The target is a putative chloroplast LL-diaminopimelate aminotransferase from flowering plants, or possibly one domain of it. The binding site spans a small sheet, the helices beside it and their connecting loops, and mixes aromatic side chains with charged ones.

Target sequence: MEDVVSFYQENTKILVHTFSSFGFNVYGGRNAPYVWVHFPVRSSWDVFAEILEKTHLVTTPGSGFCSEGEGFIRVSAFSHWENVLKASRRLKTLFK

The starting design, a 75-residue minibinder: GSEDVEVHVEVIDEDDDEIILQVNYEDKYGVRSQEFYIFKKISDILDFMKELNKKYISKILKKEAKEIKKEEKKR

Predicted starting complex, target first:
Amino acid sequence: MEDVVSFYQENTKILVHTFSSFGFNVYGGRNAPYVWVHFPVRSSWDVFAEILEKTHLVTTPGSGFCSEGEGFIRVSAFSHWENVLKASRRLKTLFK
Amino acid sequence: GSEDVEVHVEVIDEDDDEIILQVNYEDKYGVRSQEFYIFKKISDILDFMKELNKKYISKILKKEAKEIKKEEKKR
């Protein structure tokens, strides 16, 4: 029941920790298994493409239709924990 | 409308030749559906996601982005 948030809570913690460890500002992850990461100066679509290409992690660019979302991506914790750990390792290679 | 549908995408399997993508949809009533796609190139996934976002990018993302931007200003 709870459910969705509780079930994916560890995935969310891994993602928050991973992106925070690179110095990015990270938001959300408390009431839903979605984490928002701010990439200053960068286009959301460019960040989305780079992360997908280099890590196979699929994100959602925050821009597109809303200027407030520019420079952000939304990262989903709706995934198997092994895939989240794999994504974390690949992200650490990408953003060392 | 499509702006009332939340879309969540993940890679569920991959090897040297293929990447399998699961697309999950949920409408505002909680009704869920899913689709599976097989790709051989990452560039095809990029194009797919652009088309998907045209169809399903939503008022929900706008609201979330505004709330996160507000929170960022507080830091």
């Amino acid at each position: 029941m709870e459910d969705v948030v509780s079930f994916y809570q560890e995935n969310t913690k891994i993602l928050v920790h991973t992106f925070s460890s690179f110095g990015f500002n990270v938001y959300g992850g408390r009431n839903a298994p979605y984490v928002w990461v701010h990439f200053p100066v960068r286009s959301s679509w460019d960040v989305f493409a780079e992360i997908l290409e280099k890590t196979h992690l699929v994100t959602t660019p925050g821009s597109g239709f809303c200027s407030e979302g520019e420079g952000f991506i939304r990262v989903s914790a709706f995934s198997h924990w092994e895939n989240v750990l794999k994504a974390s390792r690949r992200l650490k290679t990408l953003f060392k | 409308g499509s702006e009332d549908v939340e879309v969540h995408v993940e890679v569920i399997d991959e090897d040297d030749d293929e990447i399998i993508l699961q697309v999950n949809y949920e409408d505002k009533y909680g009704v869920r559906s899913q689709e599976f796609y097989i790709f051989k190139k990452i560039s095809d996934i990029l194009d797919f996601m652009k088309e998907l976002n045209k169809k399903y990018i939503s008022k929900i993302l706008k609201k979330e982005a505004k709330e996160i931007k507000k929170e960022e200003k507080k830091r």

All structures and binding effects here are computed, with none measured. Each design is compared with the parent, the best so far.

What does I19->F/N53->M do? The binder's I19 grazes target H56, and its N53 rests on target W45. Predicted affinity rises, and this design becomes the parent. F19 packs against H56, while M53 reaches both W45 and T60. Larger nonpolar side chains probably cover these surfaces better, though either change could be responsible.

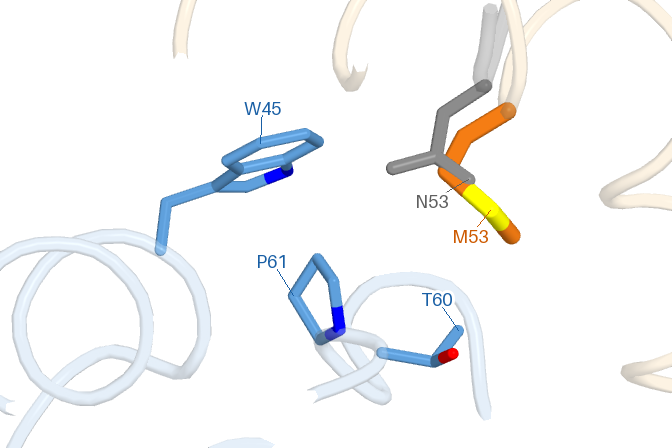
N53->M beside target W45, T60 and P61, with the old side chain gray, the new one orange and target residues blue. Throughout, dashed lines are the polar contacts of just the one model drawn; some don't hold up in repeat predictions, and the text doesn't count them.

How does F19->S/I45->W/K50->Y/I60->A fare? In the parent, these positions touch target H56, L52, W45 and, faintly, R74, respectively. The design ranks far worse, and no reliable binding mode emerges. Losing the ring at 19 or crowding L52 with tryptophan could explain it, but there are no contacts to check.

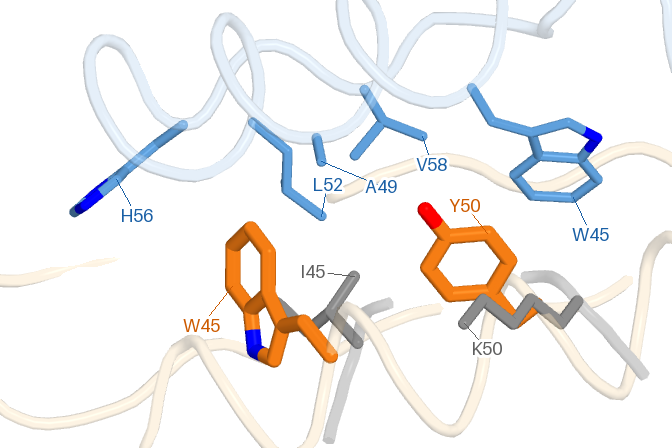
I45->W/K50->Y with target W45, A49, L52, H56 and V58.

What about E10->R/F19->V? The binder's E10 lies against target S79 and hydrogen-bonds to N83, while F19 covers H56. The pair is predicted to be severely damaging, again leaving the binder's placement uncertain. Both the charge reversal and the missing ring are suspects.

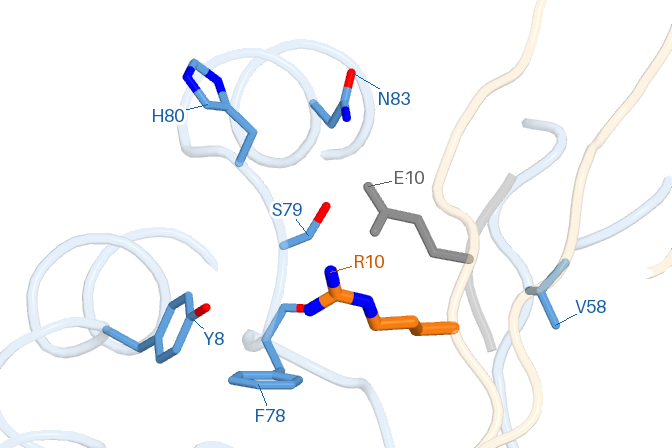
E10->R near target F78, S79, H80 and N83.

Where does E6->Q/I45->V/M53->N/A65->H lead? The binder's E6 forms a salt bridge with target R74, I45 touches L52, M53 meets W45 and T60, and A65 brushes F65. Predicted affinity falls. H65 gains a hydrogen bond to the backbone of target E68, and V45 still touches L52. However, Q6 cannot form the salt bridge and N53 makes only glancing contacts, losses that may outweigh the gain.

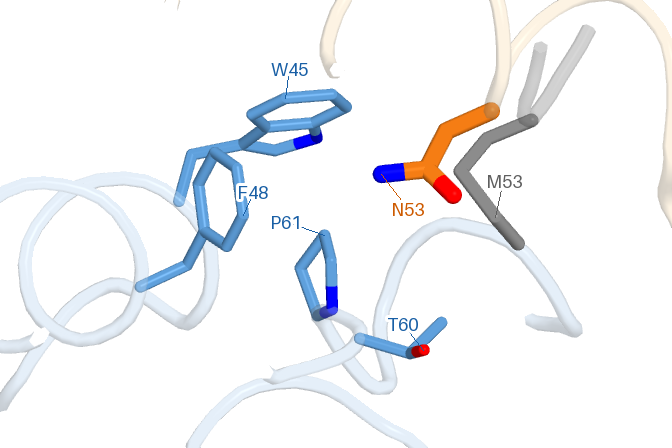
M53->N with target W45, F48, T60 and P61.

And E6->D/I45->K/K69->M? The binder's E6 pairs with target R74 and I45 sits on L52, while K69 has no stable partner. This design ranks worse. D6 keeps the salt bridge and hydrogen-bonds to Y34, and M69 settles against target W36, E68, G69 and F72. But K45 leaves L52, plausibly because a charged side chain suits a leucine surface poorly.

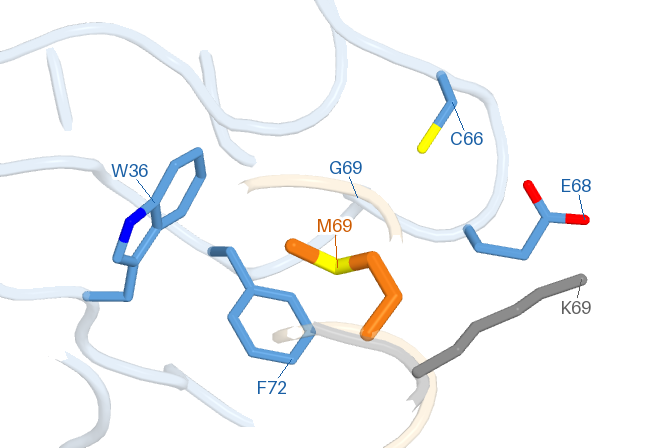
K69->M among target W36, C66, E68, G69 and F72.

What comes of E6->D/V11->M/I42->T/L46->Y? Besides the E6 salt bridge, the parent has V11 skimming target H56, V58 and N83, I42 against L52, E53 and H56, and L46 against F48, A49 and L52. The combination is predicted to strengthen binding and becomes the parent. D6 again engages target Y34 and R74, M11 packs on H56 and V58, and Y46 reaches W45, while T42 gives up H56. Fuller nonpolar packing may help, though no change is tested alone.

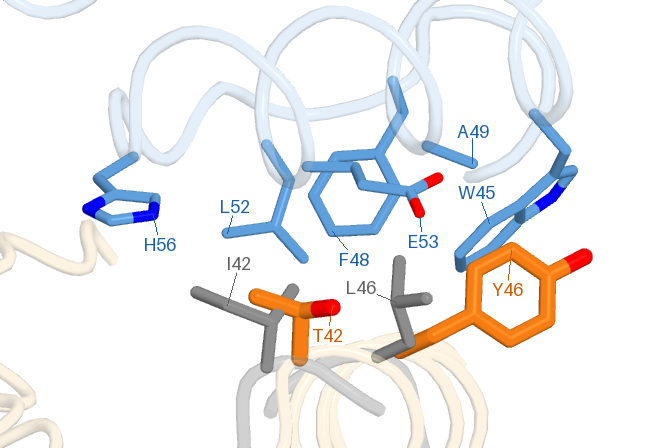
L46->Y/I42->T along target W45, F48, A49, L52, E53 and H56.

Does I57->F/E71->D matter? The binder's I57 has no lasting contact, whereas E71 touches target Y27 and forms a salt bridge with R30. The pair is predicted to be neutral, so the parent stays. F57 finds target G64 and F65, but the shorter D71 loses R30. The effects may cancel, or both may be small.

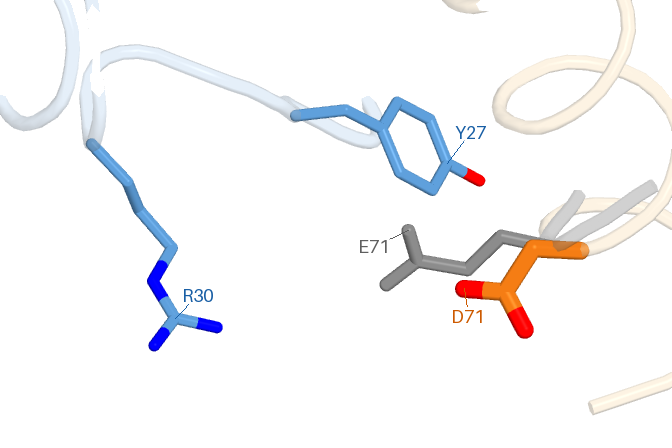
E71->D beside target Y27 and R30.

What happens with E14->R/A65->G? The binder's E14 hydrogen-bonds to target H56 and pairs with R90, and A65 now touches W36. The changes are predicted to weaken binding. Neither new residue holds a contact. Arginine probably meets repulsion from R90, while glycine removes a packing group and tends to loosen helices.

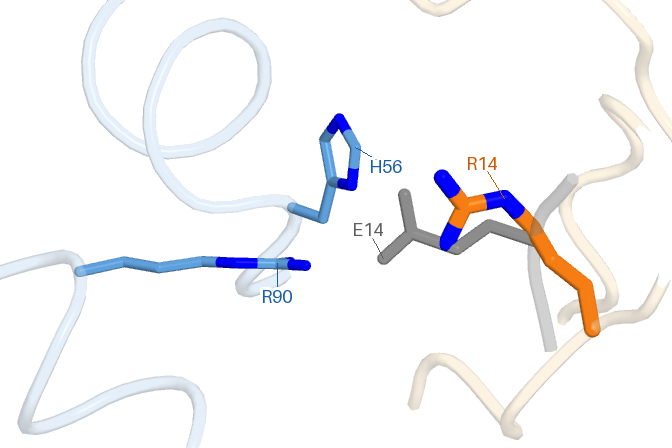
E14->R near target H56 and R90.

How about the larger side chains of I68->W/E72->Y? The binder's I68 lies on target Y27, W36 and F72, and its E72 on Y27, H38 and F72. Predicted affinity holds steady, and the parent is kept. Both rings retain those partners, with W68 adding target G69. Neighboring binder residues lose some packing, so the bulk may simply redistribute contact.

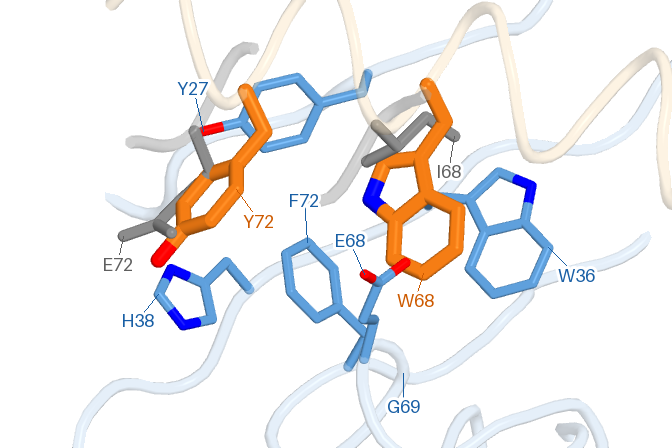
I68->W/E72->Y with target Y27, W36, H38, G69 and F72.

What is the effect of F19->N/M49->T? The binder's F19 covers target H56, and M49 spans W45 and F48. Predicted affinity falls sharply. N19 scarcely reaches H56, and T49 keeps only F48. These small polar residues probably leave both patches underfilled, and every design to shrink F19 so far has ranked far worse.

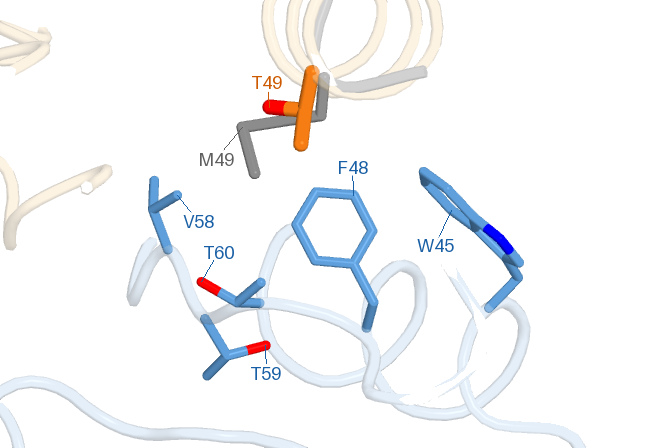
M49->T with target W45, F48, V58, T59 and T60.

Where does E10->K/E14->Y/I45->L/I68->A land? In the parent, E10 hydrogen-bonds to target S79, E14 holds H56 and R90, I45 touches L52, and I68 meets Y27, W36 and F72. The design ranks far worse. L45 and A68 keep their partners, but K10 shifts to F78 and Y14 disengages. The binder's first strand also loses its salt bridge and backbone hydrogen bond to R74, suggesting that the two acids help position it.

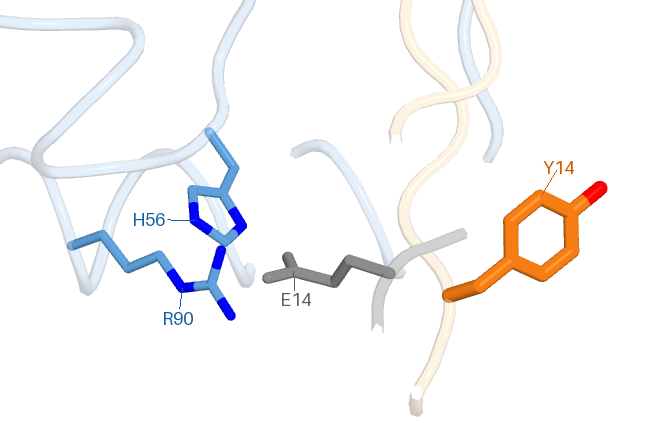
E14->Y near target H56 and R90.

What does L61->G/A65->L bring? The binder's L61 packs against target F65 and R74, and its A65 against W36. The exchange is predicted to be beneficial and is carried forward. G61 makes only faint contact, while L65 nestles among target W36, C66, G69 and F72. Moving bulk one helical turn along seems to fill this hydrophobic patch better, although the two contributions cannot be separated.

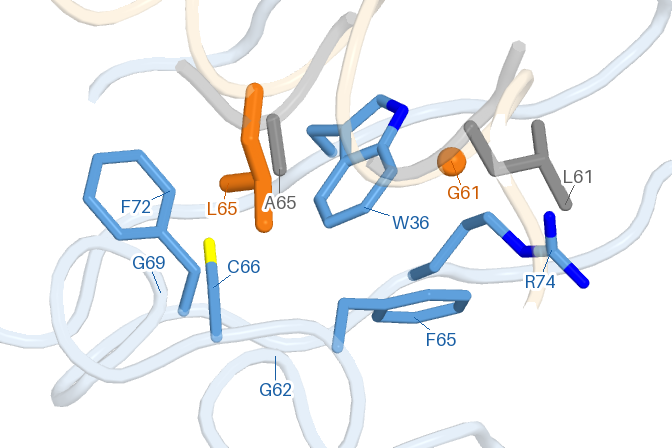
A65->L/L61->G with target W36, F65, C66, G69, F72 and R74.

How does V9->T/M11->Q/K50->E/E71->Q compare? The binder's V9 touches target V58, M11 covers H56 and V58, K50 rests on W45, and E71 now only grazes Y27. The set is predicted to be deleterious. E50 and Q71 keep similar contacts, and Q11 hydrogen-bonds to the target backbone. Yet T9 leaves V58, and binder D6 and V7 lose their bonds to R74. Polar side chains may pull the strand out of position.

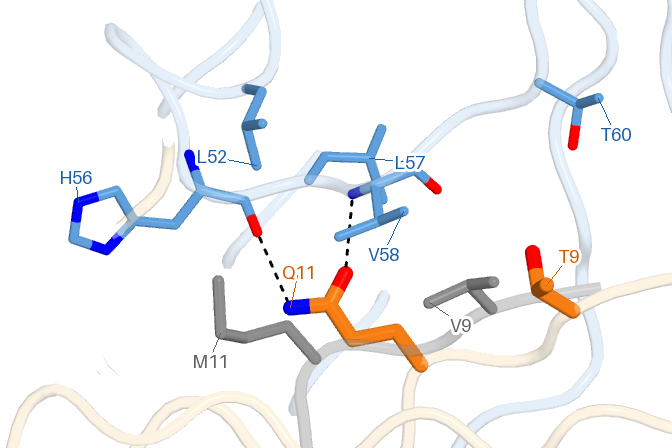
M11->Q/V9->T near target L52, H56, V58 and T60.

What follows from H8->V/K50->Y/E71->D? The binder's H8 hydrogen-bonds to target Y34 and touches S76 and F78, with K50 on W45 and E71 barely reaching Y27. The changes are predicted to be tolerated, with no gain to displace the parent. V8 retains only packing on Y34, Y50 stays on W45, and D71 loses touch. The histidine's hydrogen bond appears dispensable here.

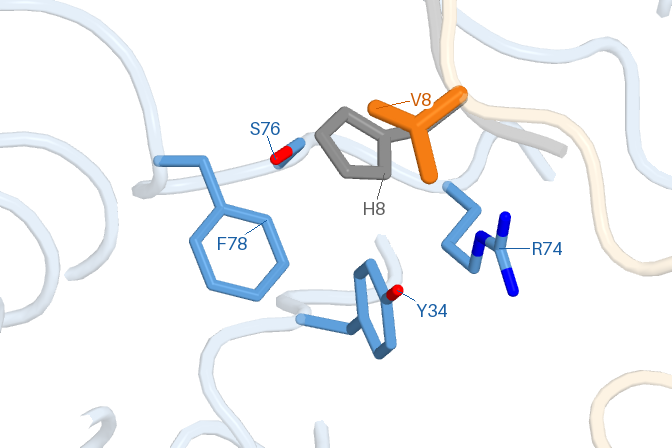
H8->V with target Y34, R74, S76 and F78.

What about E10->D/M49->F? The binder's E10 lies against target S79, and M49 against W45 and F48. This design ranks worse. D10 hydrogen-bonds to S79, and F49 extends its packing to target V58, T59, T60 and P61. The contacts do not explain the drop, though a rigid ring might fit less comfortably than flexible methionine.

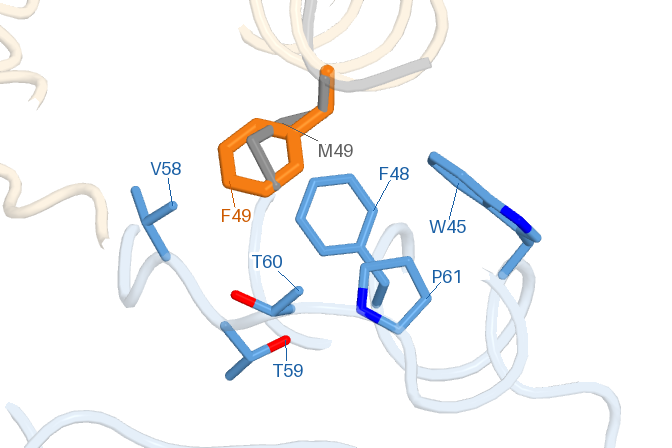
M49->F with target W45, F48, V58, T59, T60 and P61.

And S2->K/E10->D/I57->V? The binder's S2 and I57 lack steady contacts, and E10 touches target S79. Predicted affinity rises, making this the parent. K2 brushes target G64, D10 hydrogen-bonds to S79, and V57 packs on F65. Credit remains shared, but D10 appears here too, which points to F49 as the likely problem in the previous design.

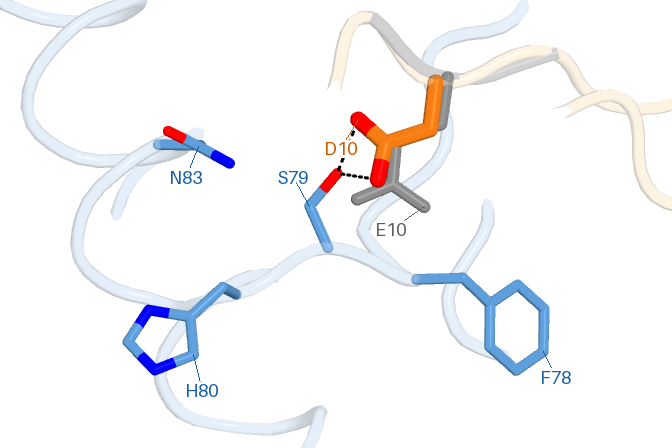
E10->D near target F78, S79, H80 and N83.

What does F19->Y/Y46->A/K62->S do? The binder's F19 sits on target H56, Y46 on W45, F48 and A49, and K62 on F65 and C66. The design ranks level with the parent, which stays. Y19 preserves the ring contact, A46 keeps only F48, and S62 hydrogen-bonds to the backbone of target F65. Either the tyrosine at 46 contributes little or the other changes compensate.

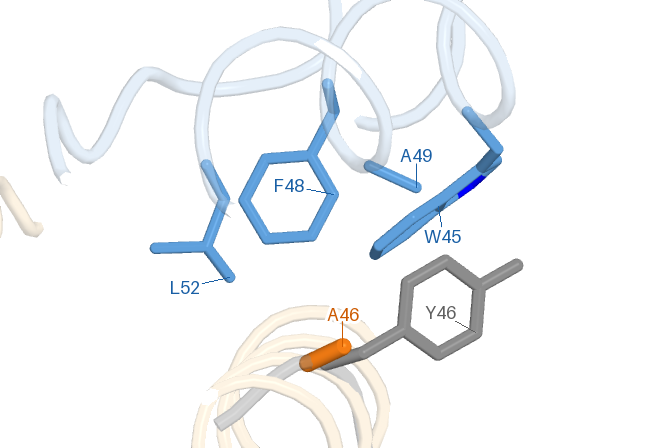
Y46->A with target W45, F48, A49 and L52.

How does H8->F/M11->I/E72->P fare? The binder's H8 contacts target Y34, S76 and F78, M11 covers H56 and V58, and E72 hydrogen-bonds to Y27 and H38. The trio is predicted to weaken binding. F8 and I11 keep their packing, though F8 cannot hydrogen-bond to Y34, and P72 loses contact altogether. Since valine at 8 and tyrosine at 72 appeared in neutral designs, proline's disruption of the helix is a plausible cause.

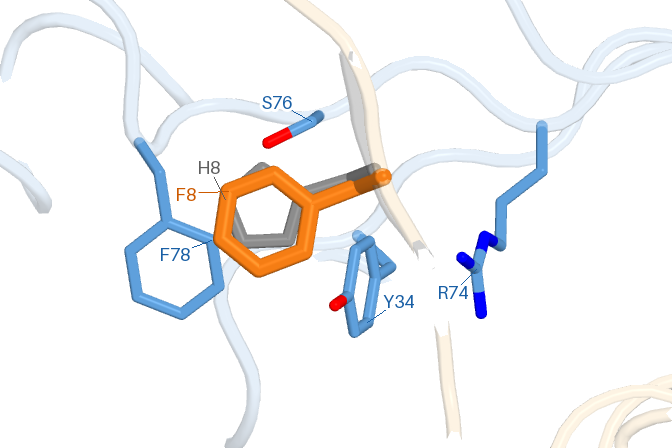
H8->F with target Y34, R74, S76 and F78.

The best design overall carries S2->K/E6->D/E10->D/V11->M/I19->F/I42->T/L46->Y/N53->M/I57->V/L61->G/A65->L. It ranks far better than the start, and its interface is modelled with confidence.

Its sequence: GKEDVDVHVDMIDEDDDEFILQVNYEDKYGVRSQEFYIFKKTSDIYDFMKELMKKYVSKIGKKELKEIKKEEKKR

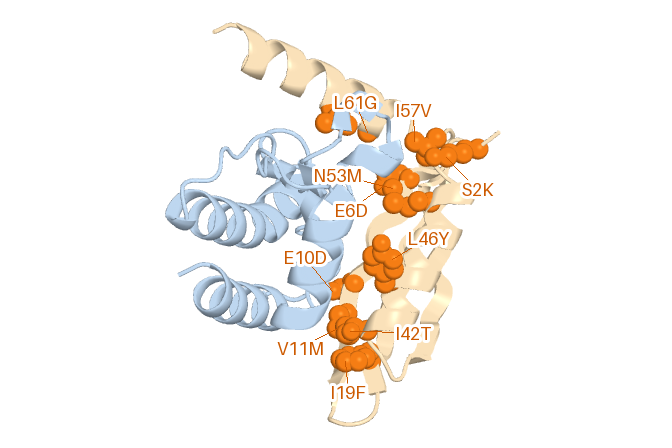
The final complex, with the target pale blue, the binder pale orange and side chains that differ from the start as orange spheres.

What does this target want from a binder? Changes always came in groups, so these preferences are inferred. Along the binder's first strand, the predictions favor acids at 6, 10 and 14, facing target R74, S79 and R90, and nonpolar V9 and M11 over target V58. They also favor an aromatic ring at binder position 19 against target H56.

On the binder's helices, the favored side chains are isoleucine at 45 against target L52, methionines at 49 and 53 around target W45, and leucine at 65, paired with glycine at 61, beside target W36. A sizable hydrophobic residue at 68 covers target Y27, W36 and F72. Binder positions 8, 46, 50, 62 and 71 look more forgiving.

The predictions argue against positive charge at binder positions 10, 14 and 45, small residues at 19, threonine or phenylalanine at 49, and proline at 72. Extra contacts are not enough to raise predicted affinity, particularly when they come at the cost of the first strand's hold on target R74.